# Designing a minibinder for a Desulfitibacter cupin

This site on the cupin type-2 domain-containing protein from Desulfitibacter poses a mixed chemical problem. A strand edge offers backbone hydrogen bonds, a hydrophobic sheet face needs covering, and the surrounding loops carry acids and amides that are costly to bury without partners.

Target sequence: MVKTVDIKNVEWRPHPNPKCVKTYLKPLLTPADDPNLRTALMKIEPGGIIPAHTHETLEFFYFLEGEGIMTKGKVEEKAVPGQGVNVPLGITHGLKNETLYDLVFLSCFAPGNK

Starting minibinder: SKDDIEVEVKENDDGNADLKIKVGKREYVINNIPMVSEEDLRRLLRILGAMILLAQAMQKKKKKKKDDDDDDDDDFD

Predicted complex (target, then binder):
């Protein structure tokens, strides 16, 4: 079985959580492709935010373009291209873009069908 | 094992990355990801592959447990 996704052919969709501001995603691999994994390309426009939150899935981010500030527990860290971040279960995390450029990153969740 | 996961990262003509991961008979291709580091993207793909293999192994463990409950019926014609 072969699944091909070209991100140029996937539309940006608003983040489904209404608390997220100026945040968009392109679904890549979905639970229909593999029930244990969900991946998306994510974008936070200037001034946008994913508020600090927790959840019961494993998540990691891989930053591709732009810069931002990531909350991990009680610590804020700069998010830059090439940085990968694991988010353990139950750890509060959030992300904000106070720059003039889009912040673009990959987001991966396991399991994907939760 | 690592032999069950094959990953490939290629820079395309637009300067973006075309990613491929093959896990067993399944192949996933994601084209036009912004190129940051070929080595980092390859590592990302191996993480994704490991997650897929783990999920498959858990499904096989559940199937093996089900087969142990249902095996050894010799009265089939």
């Amino acid at each position: 079985m072969v699944k091909t996704v070209d991100i140029k052919n996937v539309e940006w969709r608003p983040h489904p959580n209404p608390k997220c501001v100026k945040t968009y995603l392109k679904p890549l691999l979905t639970p229909a492709d593999d029930p244990n994994l969900r991946t998306a390309l994510m974008k936070i426009e200037p001034g946008g935010i994913i508020p600090a939150h927790t959840h019961e899935t494993l998540e990691f981010f891989y930053f591709l373009e732009g810069e931002g500030i990531m909350t991990k527990g009680k610590v804020e860290e700069k998010a830059v291209p090439g940085q990968g971040v694991n988010v353990p279960l139950g750890i509060t995390h959030g992300l904000k873009n106070e720059t003039l450029y889009d912040l673009v990153f990959l987001s991966c969740f396991a399991p994907g069908n939760k | 094992s690592k032999d069950d996961i094959e990953v490939e990262v290629k820079e395309n003509d637009d300067g973006n990355a075309d990613l491929k991961i093959k896990v067993g008979k399944r192949e996933y291709v994601i084209n036009n990801i912004p190129m940051v580091s070929e080595e980092d993207l390859r590592r990302l793909l191996r993480i994704l592959g490991a997650m897929i293999l783990l999920a498959q192994a858990m499904q096989k463990k559940k199937k093996k447990k089900k087969d142990d409950d249902d095996d050894d019926d010799d009265d089939f014609d």

All structures and binding outcomes here are computed predictions, with no assay behind them. Target residues are always labeled as such, and all others belong to the binder. Each candidate is compared with the parent sequence, meaning the best design so far.

## The paired strand and the tail

Incorporating N31K is predicted to boost affinity. Position 31 lies in the strand that pairs with the target's edge. Lysine keeps the backbone hydrogen bonds to target V5 and I7 and the contact with target D6, and also reaches target T4. Its length and positive charge plausibly suit a spot beside an aspartate, although no salt bridge appears. N31K is carried forward.

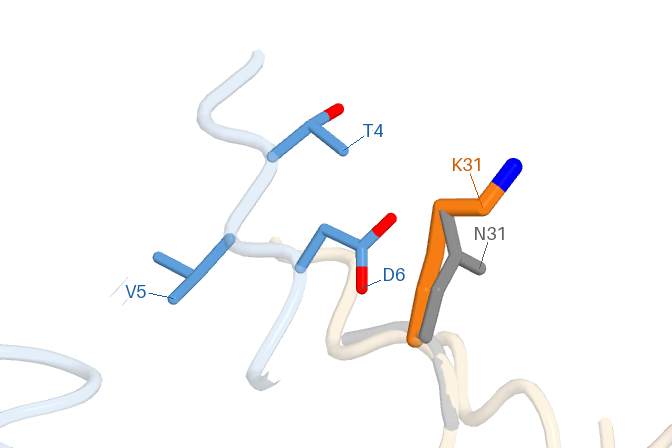
N31K beside target T4, V5 and D6, with the old side chain gray, the new one orange and target residues blue. Only one of the repeated predictions is pictured each time, with dashes for its possible hydrogen bonds; the text counts only contacts that most of the models share.

The modeled interaction of the D74K+F76Y variant keeps the strength of the parent sequence. In the tail, F76 rests against target L25, R38 and A40, while D74 grazes target R38. Neither new residue holds a contact, suggesting that this tail placement contributes little. As with every tie, the parent sequence stays.

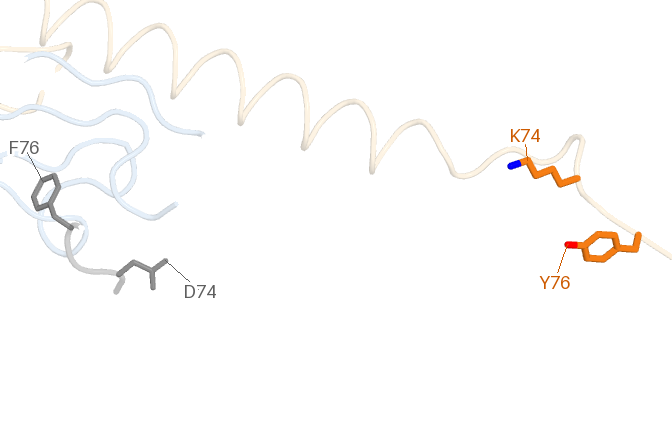
D74K+F76Y, with the old binder overlaid on the new pose and no target residue near enough to draw.

For K62E, the model expects binding to hold. Neither side chain at this helix position engages the target steadily, which may explain why charge reversal is tolerated. R26 loses its hydrogen bond to the target D33 backbone at no evident cost.

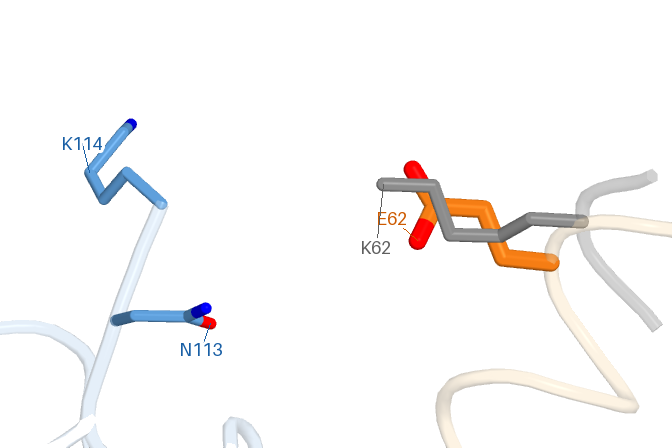
K62E with target N113 and K114.

The modeled complex suggests that D75P leaves binding unchanged. The tail aspartate only brushes target P16 and R38, and proline finds no lasting partner, so there seems little to lose.

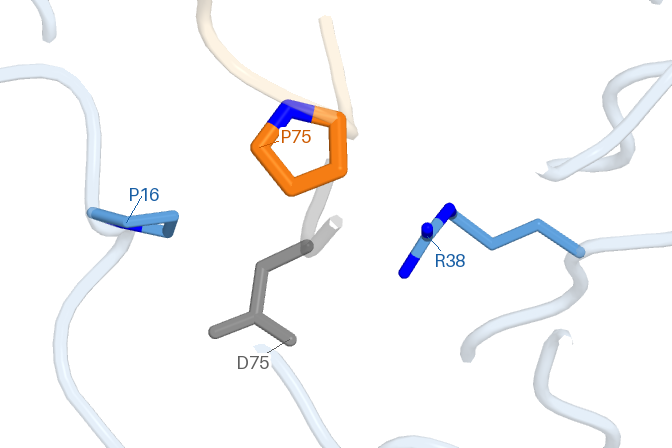
D75P with target P16 and R38.

Predicted binding strength for Y28F+V29Y seems level with the parent sequence. Removing the Y28 hydroxyl costs a hydrogen bond to target D34, leaving the ring against target M1 and L29. Y29 adds contact with target V2 and retains the backbone bonds to target K3 and V5. Preserved strand pairing may be why the candidate holds up.

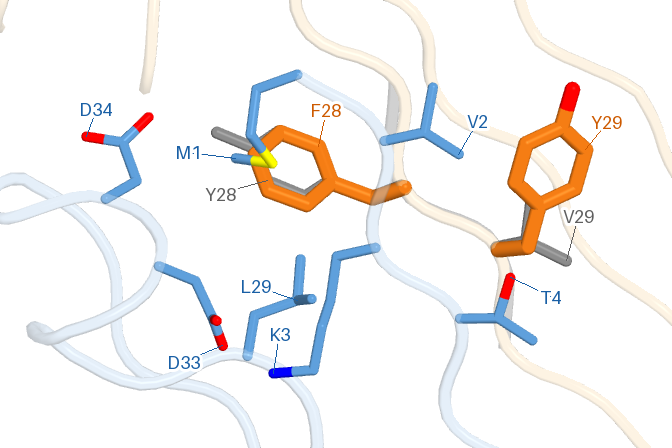
Y28F+V29Y with target M1, V2, K3, T4, L29 and D34.

## The helix, strand and surrounding loops

Incorporating Q56N+D75E is not expected to alter affinity. The shorter amide at helix position 56 turns a glancing contact with target N36 into a hydrogen bond, while E75 stays unengaged. R26 loses its bond to the target D33 backbone, possibly offsetting the gain.

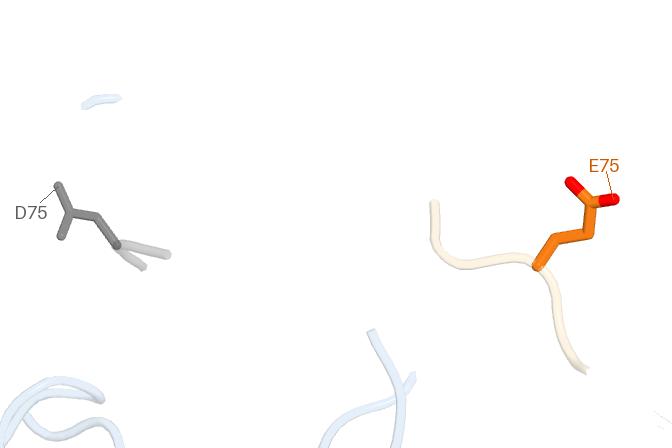
D75E, with the old binder overlaid on the new pose and no target residue within drawing range.

The predicted interaction of the N32P+D77I variant is far weaker than that of the parent sequence. N32 hydrogen-bonds to target D6 and lies against target I7 and K8, whereas proline only skims them. The salt bridge from D14 to target K8 also disappears. Proline lacks a backbone NH and may distort the strand's end. I77 settles against target M42, I50, F61 and H93 and forms a backbone hydrogen bond with target H15, but these gains do not rescue the candidate, and neither replacement is tested alone.

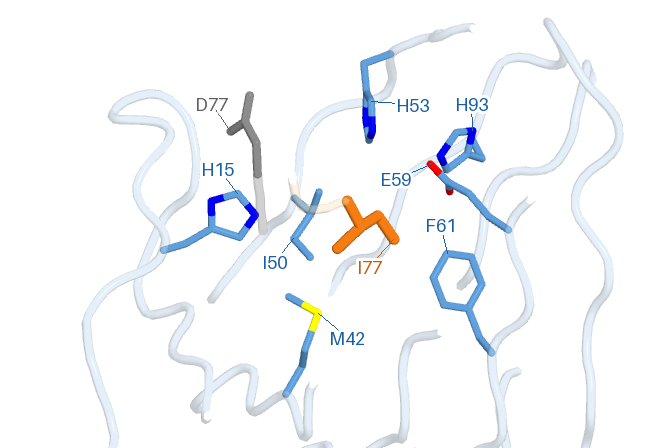
D77I with target H15, M42, I50, F61 and H93, the old binder overlaid on the new pose.

For I52L+Q59N+D75P, the model expects binding to stay level. On the helix, L52 still meets target L37 and N59 still hydrogen-bonds to target N36, while the tail proline has no stable contact. The helix's chemistry is largely conserved, which fits the tie.

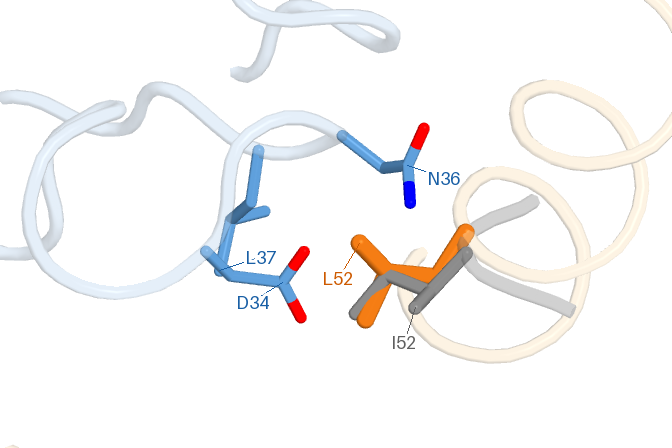
I52L with target D34, N36 and L37.

The model suggests that Y28F+K31H+D40T greatly loosens binding. In the parent sequence, Y28 hydrogen-bonds to target D34, K31 lies along target T4 and D6, and D40 meets target Y62. The candidate cannot be placed reliably, so there are no new contacts to explain the drop. Y28F was tolerated alongside V29Y, which points tentatively to the other replacements or the combination.

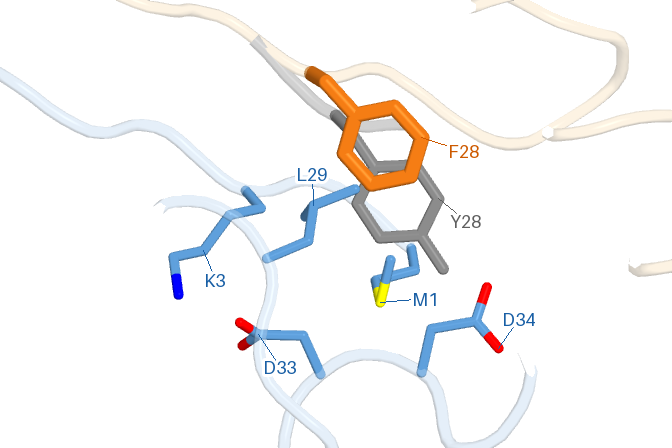
Y28F with target M1, K3, L29, D33 and D34.

Computed binding strength for I52L+A55G+F76Y seems higher than for the parent sequence. L52 reaches target N36 as well as L37, glycine withdraws a methyl group from target N36, and Y76 has no steady partner. M51 gains contact with target C108, so the reshaped helix face may sit better on the sheet. I52L and F76Y each appeared in ties, hinting at a role for A55G without isolating it. All three are carried forward.

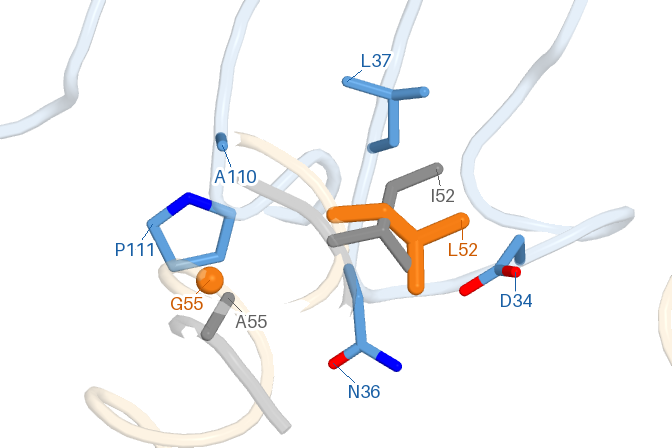
I52L and A55G with target D34, N36, L37, A110 and P111.

Incorporating L48M+Q59N is predicted to raise affinity. Methionine keeps the leucine's contact with target C108 and extends to target L37. N59 preserves the glutamine's hydrogen bonds to target N36, N113 and the P35 backbone, along with its contact with target P111. A flexible methionine filling hydrophobic space is a plausible cause, though the shorter amide may also help. Both join the parent sequence.

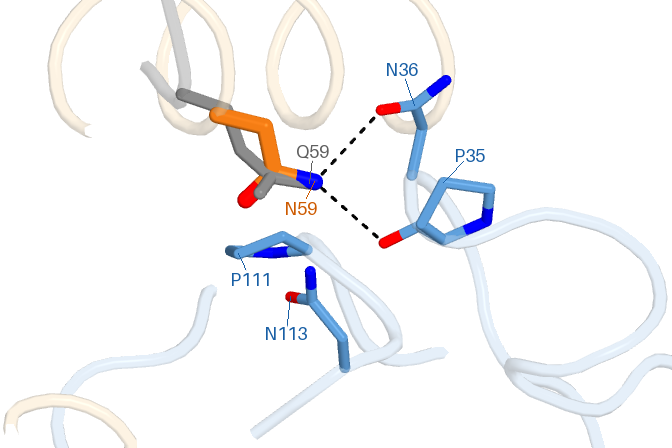
Q59N with target P35, N36, P111 and N113.

The modeled interaction of the G55L variant loses strength against the parent sequence. Leucine presses on target N36, A110 and P111, which glycine hardly reaches, but M51 loses target L58, E59 and C108. The bulky side chain probably props the helix away from the sheet, trading core packing for local contact.

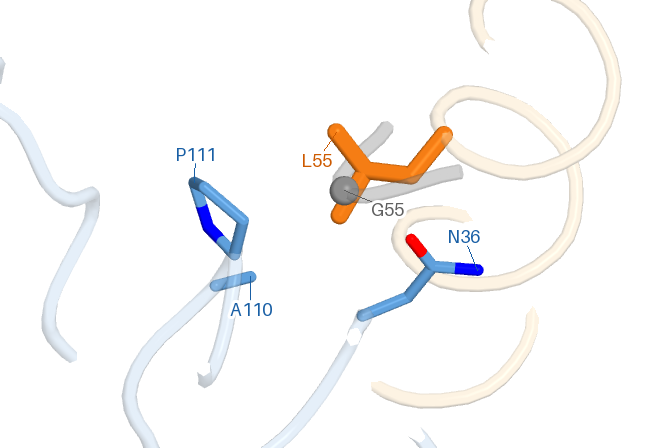
G55L with target N36, A110 and P111.

For L44V+L52R+G55V, the model expects binding to hold. V44 still covers target F60 and Y62, and R52 adds a salt bridge to target D34 while staying against target N36 and L37. V55 meets target N36, A110 and P111, and M48 loses target L37. Valine may be easier to fit at 55 than leucine, or the salt bridge may mask a cost.

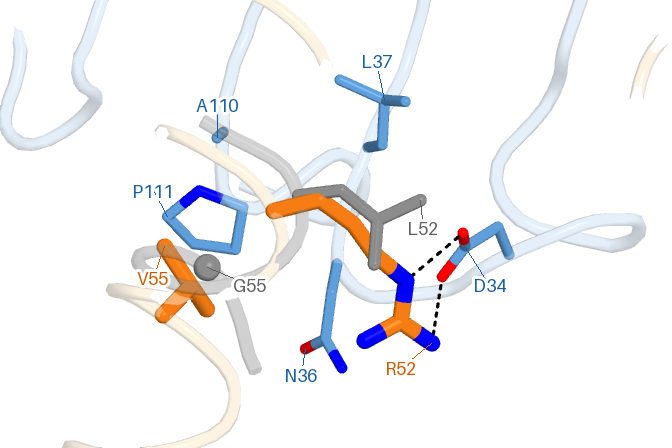
L52R and G55V with target D34, N36, L37, A110 and P111.

## The acidic tail and the strand's ends

The modeled complex suggests that D70K does not change binding. Neither residue at this tail position holds on to the target, and the loss of the hydrogen bond from N59 to target N113 carries no apparent penalty.

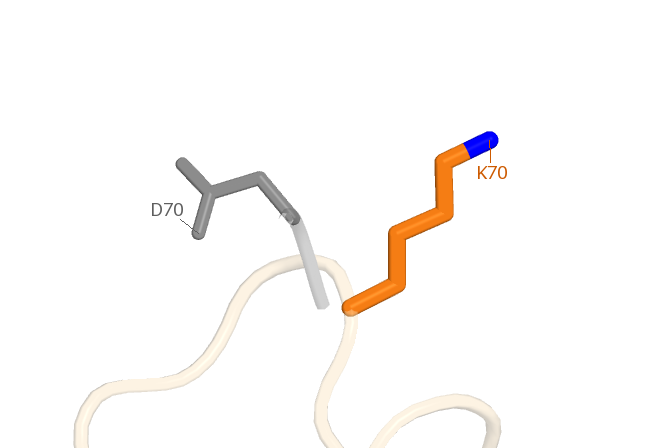
D70K, with the old binder overlaid on the new pose and no target residue close enough to show.

Predicted binding strength for D14E+E27D+I30L seems on a par with the parent sequence. E14 keeps the salt bridge to target K8, D27 keeps the backbone bonds to target M1 and K3, and L30 still meets target V5 and L28. Each conservative replacement does its predecessor's job, although N32 and I33 slip off target I7.

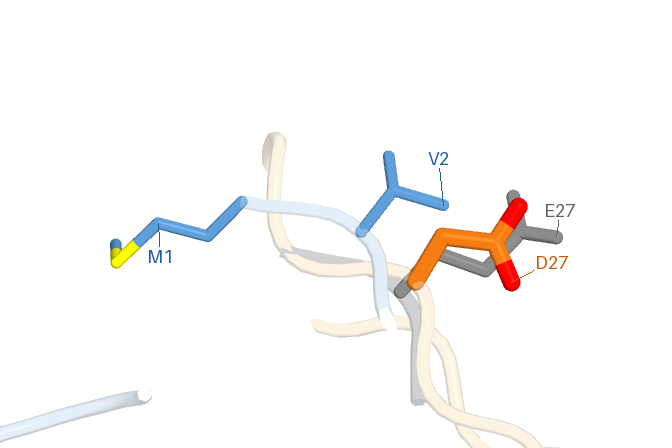
E27D with target M1 and V2.

Incorporating D77A is predicted to leave affinity unaltered. The terminal residue makes no persistent contact in either form, so its side-chain charge appears dispensable.

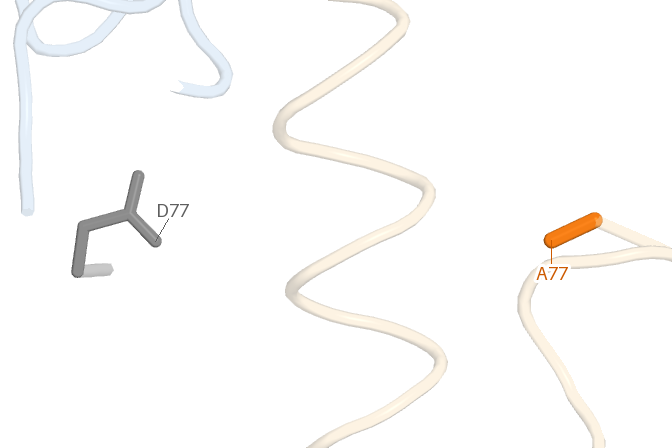
D77A, with the old binder overlaid on the new pose and no target residue near enough to appear.

The computed interaction of the I33Y+L54F+Y76K variant is weaker than that of the parent sequence. I33 sits among target I7, L64 and L106. Tyrosine loses target L106, and nearby V36 loses target L64 and P81, suggesting that a large, polar-tipped ring fits poorly here. F54 adds target L89 and A110 to its contact with target L58, while K76 gives up the contacts that Y76 now makes with target N113 and K114. Any of the replacements could contribute.

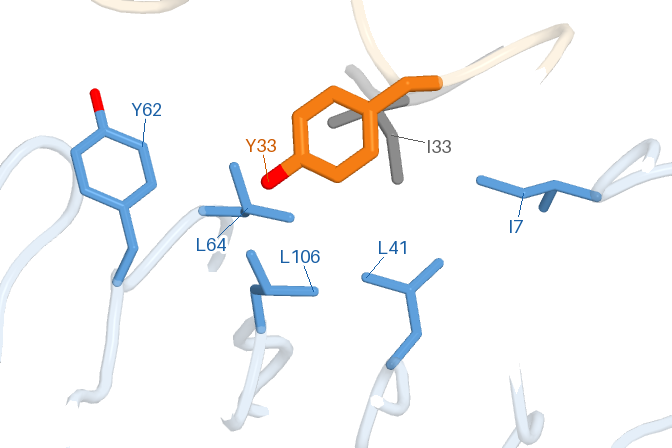
I33Y with target I7, L41, Y62, L64 and L106.

## The polar rim

For L52I+Y76F, the model expects binding to fall. The β-branched isoleucine keeps target L37 but loses target N36, and F76 lets go of target N113 and K114. N59 also loses contact with target P111. Because this candidate reverses earlier replacements while keeping G55, it suggests that L52, Y76 or both matter in this background.

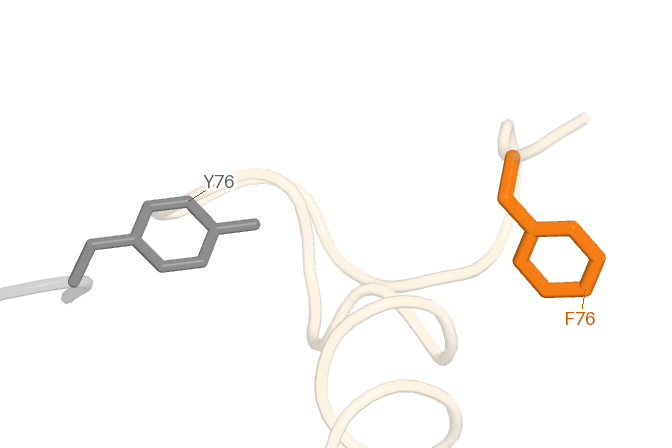
Y76F, with the old binder overlaid on the new pose and no target residue in drawing range.

The modeled complex suggests that N59Y+D75E loosens binding relative to the parent sequence. Tyrosine merely leans on target P35, giving up the amide's hydrogen bonds to that residue's backbone and to target N36 and N113. Position 75 is unengaged either way, and D75E appeared earlier in a tie, so the lost polar network is the likelier cause.

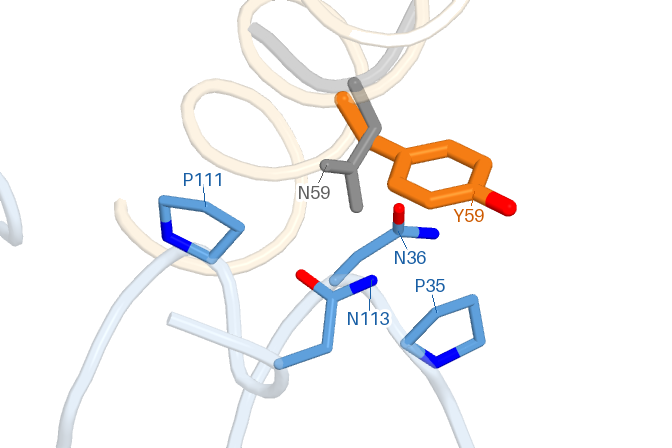
N59Y with target P35, N36, P111 and N113.

## The whole interface

The best design carries N31K+L48M+I52L+A55G+Q59N+F76Y. It is predicted to bind far better than the starting minibinder, and its interface is modeled with confidence.

Final sequence: SKDDIEVEVKENDDGNADLKIKVGKREYVIKNIPMVSEEDLRRLLRIMGAMLLLGQAMNKKKKKKKDDDDDDDDDYD

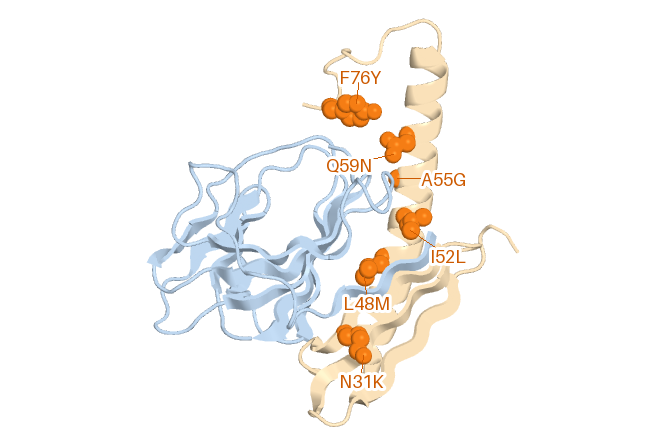
The final complex, with the target pale blue, the binder pale orange and side chains that differ from the start as orange spheres.

The predictions favor a binder that pairs with the target's N-terminal strand through the backbone of positions 25, 27, 29 and 31. Side chains at 27, 29 and 30 have some latitude. Lysine is preferred over asparagine at 31, supported by N32 against target D6 and an acid at 14 facing target K8.

Over the sheet, they favor aliphatic and methionine side chains: I33 and V36 at target L64, then L41, L44 and I47 across target F60 and Y62, and M48 and M51 around target C108. At the rim, the favored combination is leucine at 52, glycine at 55 and an amide at 59 that links the target loops holding N36 and N113. The tail's acidic positions seem to matter little, though Y76 may contribute.

The predictions disfavor leucine at 55 and, less certainly because they came with other replacements, proline at 32, tyrosine at 33 or 59, and the combination Y28F+K31H+D40T. Added contact appears worthwhile only when the paired strand, hydrophobic core and polar rim stay seated.